An exposed patch of aromatic rings, bordered by polar and charged groups, poses an awkward chemical problem: a binder has to cover the rings while compensating the polar groups for any water it displaces. Such was the site on the antirestriction protein ArdR, from the Pseudomonas syringae group, and the binder was a nanobody. All structures and binding changes described here were computed, and none was measured.

Target sequence: MQQLIEALRSTAAKWRAGNLEYREGVVLIWQGAVYGWKDSLRDPSDENPGVYAVNETDHIFIAEGGDECNGAKCWVAAVLDNK

Starting nanobody: QVQLQESGGGLVQAGGSLRLSCAASGSSFSFDEMGWYRQAPGKLRELVAAIFIPGGKDYADSVKGRFTISRDNAKNTVYLQMNSLKAEDTAVYYCNAKNFAPGGTEDYWGQGTQVTVSS

Predicted complex (target, then binder):
């Protein structure tokens, strides 16, 4: 979990550093690569279950529930487990 | 070089349907996002619908439930099924493809196809 969160944040940060016009919103990540950006976190039923979103303050969300035909049911925050 | 070619536009009666197609050439791989924007005279270009490589979508609120975007990766082609067309859907529709590269998003546009909805 911690390695995944760190990898997602790093991937999003590297992408934002080369894409300065894409401020705020959420960076969309699937299979370790950025595939999109949206100006807000919305409409989970439009998302393939299992994709990640990383906002501009490094909060991570996963599209959970549902299936490929109907999309996800919700965006769920990934909780940081600080030791 | 990447080229996007739209087809399927035209004149249609309100309440009718059209299906737009956009074929990409000059690329041996799929784009991260393909989609459709539209621009009516005197207005800004606006997103209509987009489809992302994992299968996710993004629709403008004004077209939800009426328009459906789909993609045929084997043909490198995106489609927009437009049902229940209204006069306010009249615009030039532009195909768009994007790769969200770390060094800067690559952005490609078609020439546009006119859709005119008569009452």

Numbering runs sequentially along each chain rather than by an antibody scheme. In the starting model, the nanobody's Asp32 (CDR1), Phe52 and Pro54 (CDR2) and Phe100 (CDR3) gathered around target Tyr35. CDR3 also hydrogen-bonded to target Trp15 and Asn19, while CDR2 and the adjoining framework met the target's charged Lys38, Arg42, Asp43 and Asp46. A script made each design from the template, meaning the best design up to that point.

## Design 1: positions 58 and 102

With p.Asp58Tyr/p.Pro102Phe, predicted binding weakened greatly relative to the template. Asp58 had formed a salt bridge with target Arg42 and rested against Lys38, while the Pro102 backbone had hydrogen-bonded to target Asn19. The variant could not be placed reliably, and either bulky replacement could have been responsible.

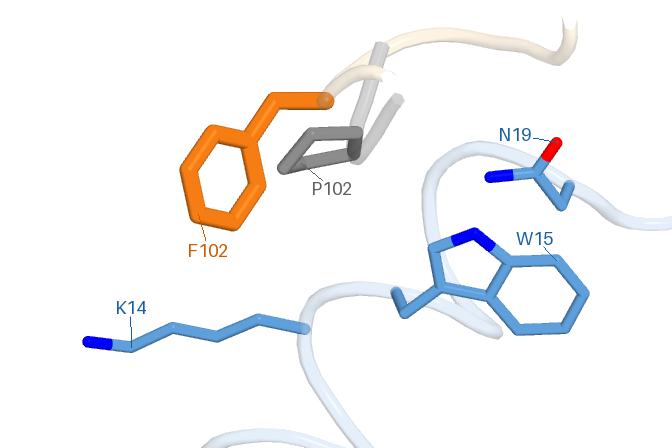
The p.Pro102Phe change, overlaid on the template's pose, with the old side chain gray, the new one orange and target Lys14, Trp15 and Asn19 blue. Dashes in these pictures mark polar contacts in a single prediction; only those that persist from model to model count as bonds in the text.

## Design 2: positions 32 and 57

The pair p.Asp32Phe/p.Lys57His gave what was predicted to be a far worse binder. Asp32 had lain against target Tyr35, and Lys57 had made backbone hydrogen bonds with target Lys38 and Asp46. Histidine could in principle keep such bonds, but no trustworthy complex emerged to show what had been disturbed.

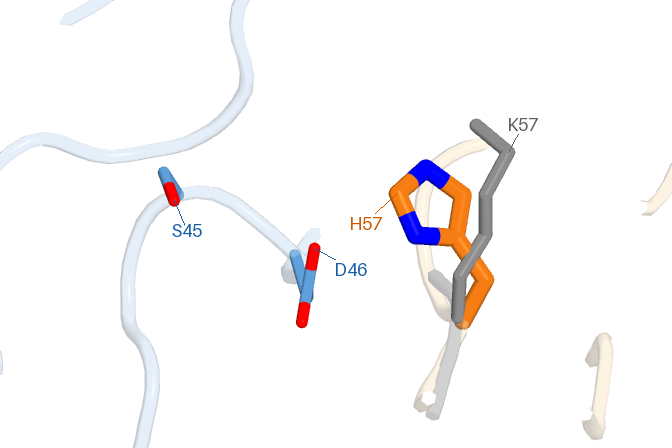
The p.Lys57His change, overlaid on the template's pose, beside target Ser45 and Asp46.

## Design 3: positions 32 and 102

The p.Asp32Ala/p.Pro102Ile changes severely compromised predicted affinity. The old residues had touched target Tyr35 and Asn19, respectively, and the new ones had no dependable placement. Proline restricts its own backbone, so losing it may have loosened CDR3, although the shortened side chain in CDR1 could equally have mattered.

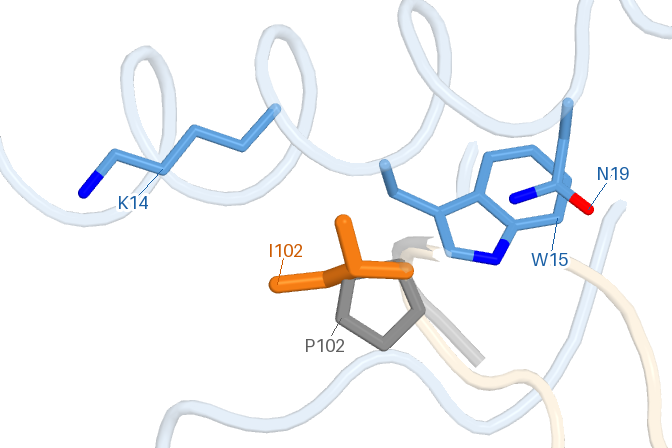
The p.Pro102Ile change near target Lys14, Trp15 and Asn19.

## Design 4: positions 101 and 104

In the p.Ala101His/p.Gly104Tyr variant, modelled binding was much weaker than in the template. The Ala101 backbone had hydrogen-bonded to target Trp15 and Asn19, whereas Gly104 had only grazed target Gly18 and Asn19. The binding mode became uncertain, perhaps because rings crowded a loop whose backbone ran so close to the target.

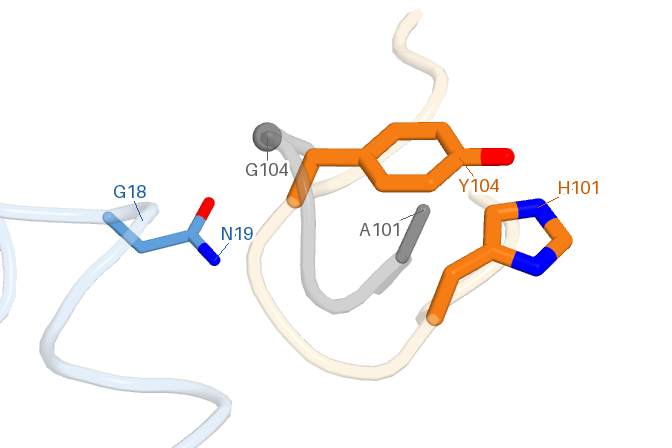
The p.Ala101His/p.Gly104Tyr changes beside target Gly18 and Asn19.

## Design 5: positions 54 and 100

With p.Pro54Tyr/p.Phe100Gly, predicted binding fell far below the template's. Pro54 had nestled among target Trp30, Tyr35 and Val51, and Phe100 had covered target Trp15, Tyr35 and Gly36. No convincing arrangement remained. One change plausibly overfilled a hydrophobic contact while the other emptied one, but their effects could not be separated.

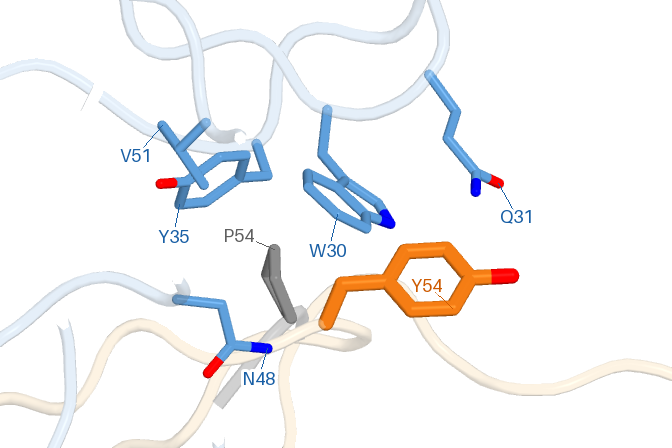
The p.Pro54Tyr change among target Trp30, Tyr35 and Val51.

## Design 6: position 105

The single change p.Thr105Arg yielded a far poorer binder in the prediction. In CDR3, Thr105 had hydrogen-bonded to target Asn19 through both backbone and side chain, and had leaned on target Tyr22. Arginine left the complex unresolved, suggesting that a long, charged side chain did not suit this spot.

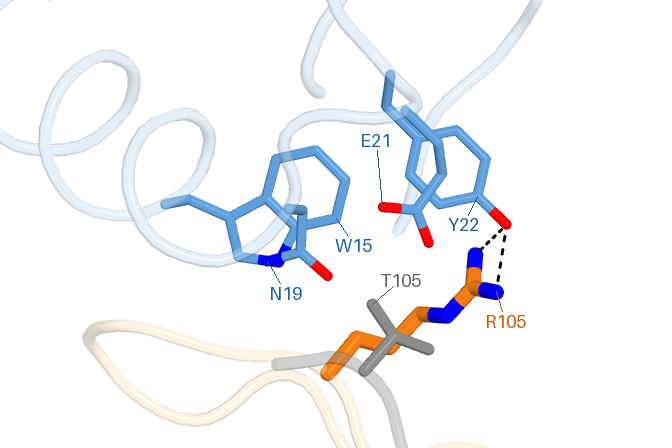
The p.Thr105Arg change near target Trp15, Asn19, Glu21 and Tyr22.

## Design 7: position 52

The p.Phe52Tyr change reduced predicted affinity. Phenylalanine had touched target Tyr35, Gly36 and Lys38, of which tyrosine kept only Tyr35. Binder Lys57 and Asp58 also let go of target Lys38, and Asp58 lost its salt bridge to target Arg42, ending up against target Asp46. The added hydroxyl seems to have shifted CDR2 and brought like charges together, so the cost may have depended on its neighbours.

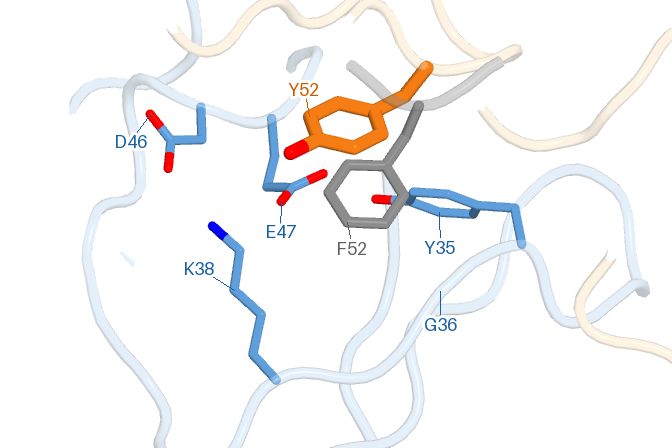
The p.Phe52Tyr change with target Tyr35, Gly36, Lys38 and Asp46.

## Design 8: positions 98 and 100

In the p.Lys98Tyr/p.Phe100Val variant, the computed association was far weaker than the template's, with no reliable geometry. Lys98 had merely brushed target Tyr22, whereas Phe100 had lain against target Trp15 and Tyr35. Valine probably lacked the reach of the ring, though the new tyrosine could also have interfered.

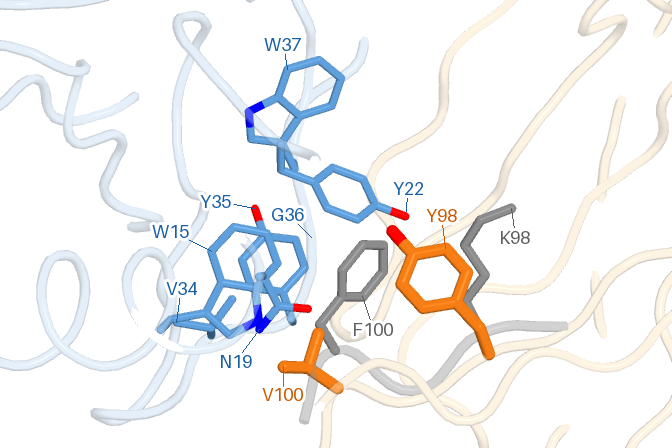
The p.Lys98Tyr/p.Phe100Val changes, overlaid on the template's pose, near target Trp15, Tyr22 and Tyr35.

## Design 9: position 105

With p.Thr105Ser, predicted binding dropped sharply, and the nanobody could not be positioned with confidence. Serine retained a hydroxyl like the one that had bonded to target Asn19, but lacked threonine's methyl group. This suggested that the branched shape against target Tyr22 mattered, and that a hydroxyl alone was insufficient.

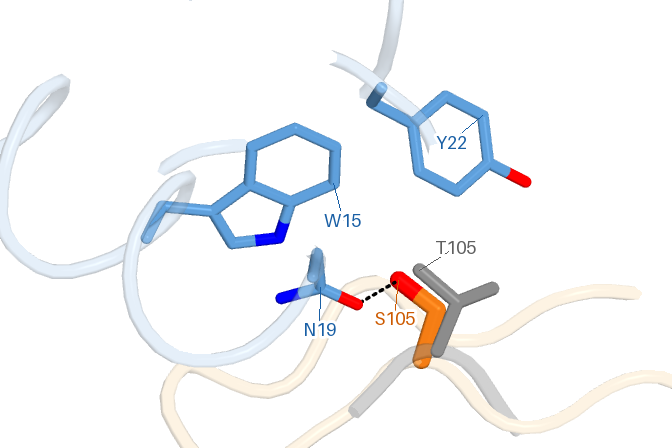
The p.Thr105Ser change beside target Trp15, Asn19 and Tyr22.

## Design 10: positions 58 and 59

The pair p.Asp58His/p.Tyr59Phe gave a better predicted binder and became the template. His58 gave up aspartate's contacts with target Lys38 and Arg42, and instead lay against target Asp46 and hydrogen-bonded to it. Tyr59 had scarcely reached that aspartate, and Phe59 made no lasting contact.

Elsewhere in CDR2, Ile53 settled onto target Trp30 and Tyr35, Phe52 left target Gly36 and Lys38, and Lys57 lost its bond to that lysine. Histidine can donate a hydrogen bond to a carboxylate, which offered a plausible explanation, but neither change was tested alone.

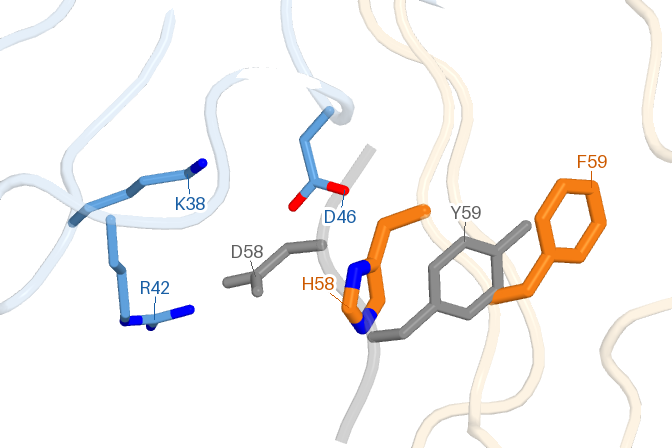
The p.Asp58His/p.Tyr59Phe changes with target Lys38, Arg42 and Asp46.

## Design 11: position 105

The p.Thr105Val change boosted predicted affinity and was carried forward. Valine lost the side-chain hydrogen bond to target Asn19 but kept the backbone bond and the contact with target Tyr22. It has nearly threonine's shape, with a methyl in place of the hydroxyl. Taken with serine and arginine, it implied that compact, branched, nonpolar bulk was worth more here than a hydroxyl, which must shed water before it can bond.

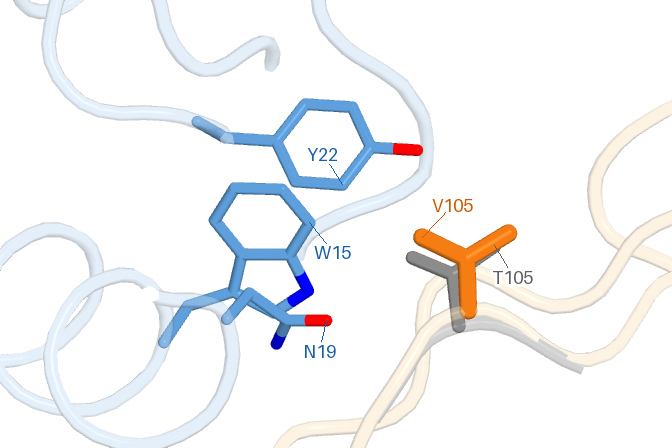
The p.Thr105Val change beside target Trp15, Asn19 and Tyr22.

## Design 12: positions 100 and 105

In the p.Phe100Gly/p.Val105Leu variant, binding was expected to be far weaker than in the template, and no credible complex formed in the model. Phe100 had spanned target Trp15, Val34, Tyr35 and Gly36, with Val105 against target Tyr22. Removing the ring might have sufficed to explain the loss, so leucine's own fit remained unknown.

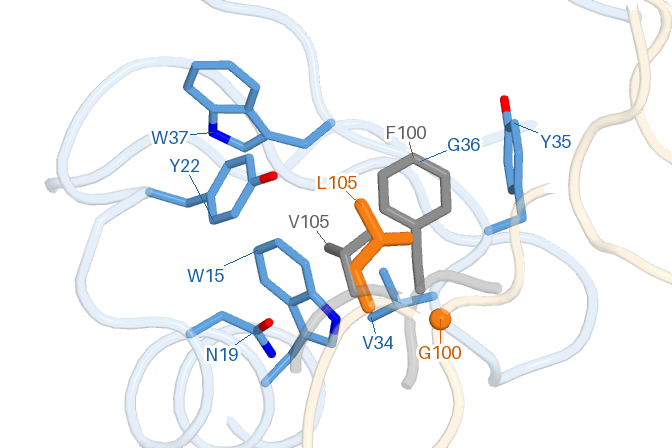
The p.Phe100Gly/p.Val105Leu changes, overlaid on the template's pose, near target Trp15, Tyr22 and Tyr35.

## Design 13: positions 52 and 53

With p.Phe52Tyr/p.Ile53Arg, predicted binding improved, and both changes entered the template. Tyr52 stayed on target Tyr35 and also reached Asp46. Arg53 lost isoleucine's contact with target Trp30 but still lay on Tyr35, and added a hydrogen bond to the backbone of target Val34.

Tyrosine had been unfavorable in design 7, where binder Asp58 ended up beside target Asp46. With histidine at 58, that repulsion was presumably gone. Alternatively, arginine may simply have outweighed a continuing cost of tyrosine.

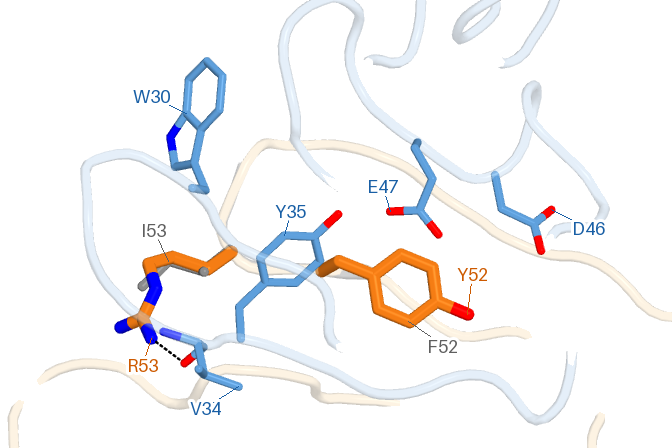
The p.Phe52Tyr/p.Ile53Arg changes with target Trp30, Val34, Tyr35 and Asp46.

## Design 14: positions 54 and 103

The pair p.Pro54Gly/p.Gly103Ile was computed to make a much worse binder, without a well-defined orientation. Pro54 had fitted against target Trp30, Tyr35 and Val51, while Gly103 had skimmed target Gly18 and Asn19. Glycine would remove both surface and stiffness from CDR2, and isoleucine may have strained CDR3.

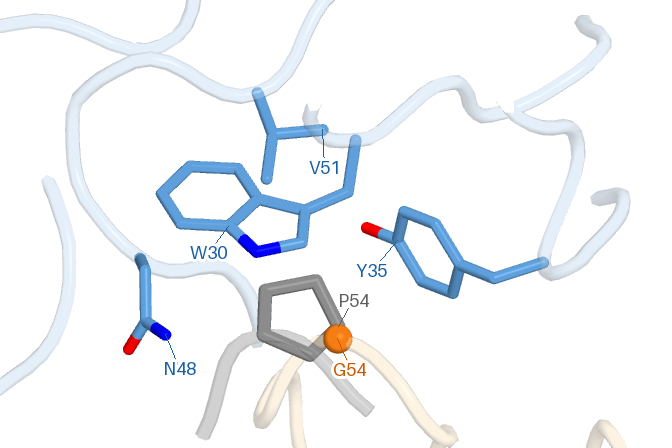
The p.Pro54Gly change among target Trp30, Tyr35, Asn48 and Val51.

## Design 15: positions 100 and 104

The p.Phe100Tyr/p.Gly104Glu changes lowered predicted affinity. Tyr100 preserved phenylalanine's contacts with target Trp15, Tyr35, Gly36 and Trp37, and Glu104 gained a backbone hydrogen bond to target Asn19, which glycine had hardly touched. The contacts therefore did not explain the result. Burial of a hydroxyl or loss of glycine's backbone freedom may have contributed.

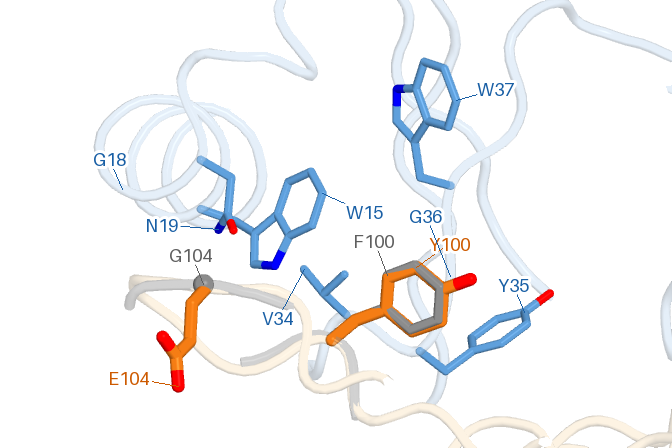
The p.Phe100Tyr/p.Gly104Glu changes near target Trp15, Asn19, Tyr35 and Trp37.

## Design 16: positions 54 and 101

In the p.Pro54Gly/p.Ala101Gly variant, the modelled hold on the target was much weaker than the template's. Pro54 had sat by target Trp30 and Tyr35, and the Ala101 backbone had bonded to target Trp15 and Asn19. No new contacts could be assigned reliably, but the glycines may have made both loops costlier to order.

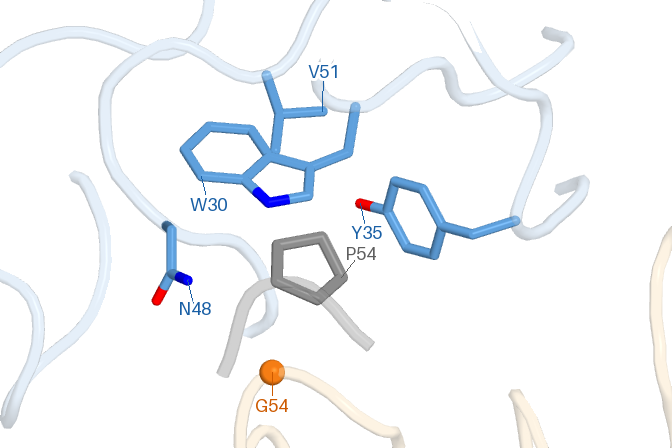
The p.Pro54Gly change beside target Trp30, Tyr35, Asn48 and Val51.

## Design 17: positions 32 and 58

With p.Asp32Asn/p.His58Asp, predicted binding weakened greatly and the placement became uncertain. Asp32 had contacted target Tyr35, and His58 had hydrogen-bonded to target Asp46. Restoring Asp58 alongside Tyr52 recreated the pairing of design 7 and possibly its charge repulsion, although the loss of charge at binder position 32 could not be excluded as a cause.

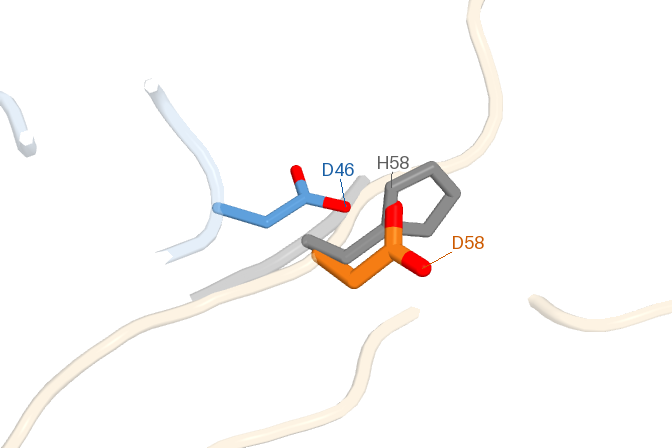
The p.His58Asp change, overlaid on the template's pose, beside target Asp46.

## The final design and the target's preferences

Design 13 was the best overall. It carried p.Phe52Tyr/p.Ile53Arg/p.Asp58His/p.Tyr59Phe/p.Thr105Val and was predicted to bind far better than the starting nanobody, with a confidently modelled interface.

Final sequence: QVQLQESGGGLVQAGGSLRLSCAASGSSFSFDEMGWYRQAPGKLRELVAAIYRPGGKHFADSVKGRFTISRDNAKNTVYLQMNSLKAEDTAVYYCNAKNFAPGGVEDYWGQGTQVTVSS

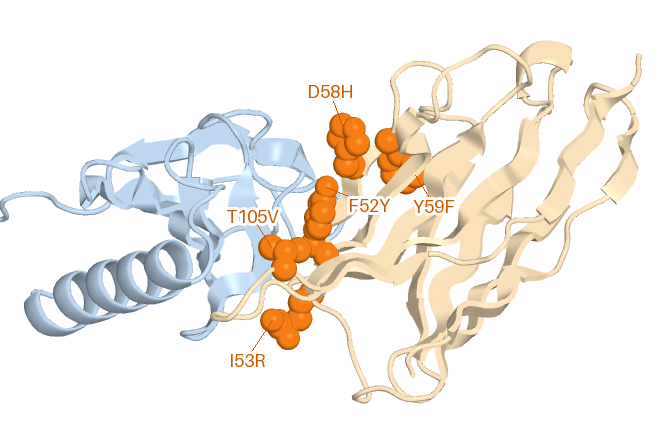
The whole final complex, with the target pale blue, the binder pale orange and the side chains that differ from the start as orange spheres.

The predictions favored a binder that covered the target's aromatic patch, with Phe100 against target Trp15 and the Tyr35 to Trp37 strand, and a compact, rigid Pro54 among target Trp30, Tyr35 and Val51. Binder Ala101 and Pro102 presented their backbone to target Asn19, and Asp32 bordered target Tyr35. Every design that altered these binder residues or Gly103 and Gly104 fared worse, although always through paired changes.

The clearest preference was at binder position 105, where small, branched, nonpolar valine suited target Trp15 and Tyr22, and serine and arginine did not. In CDR2, the models favored a combination: a hydrogen-bonding His58 at target Asp46, accompanied by Phe59, with an aromatic ring at 52 and Arg53 reaching the target's Val34 backbone. They argued against putting an acid beside target Asp46, crowding the tip of CDR3, or trading the binder's packing side chains for glycine.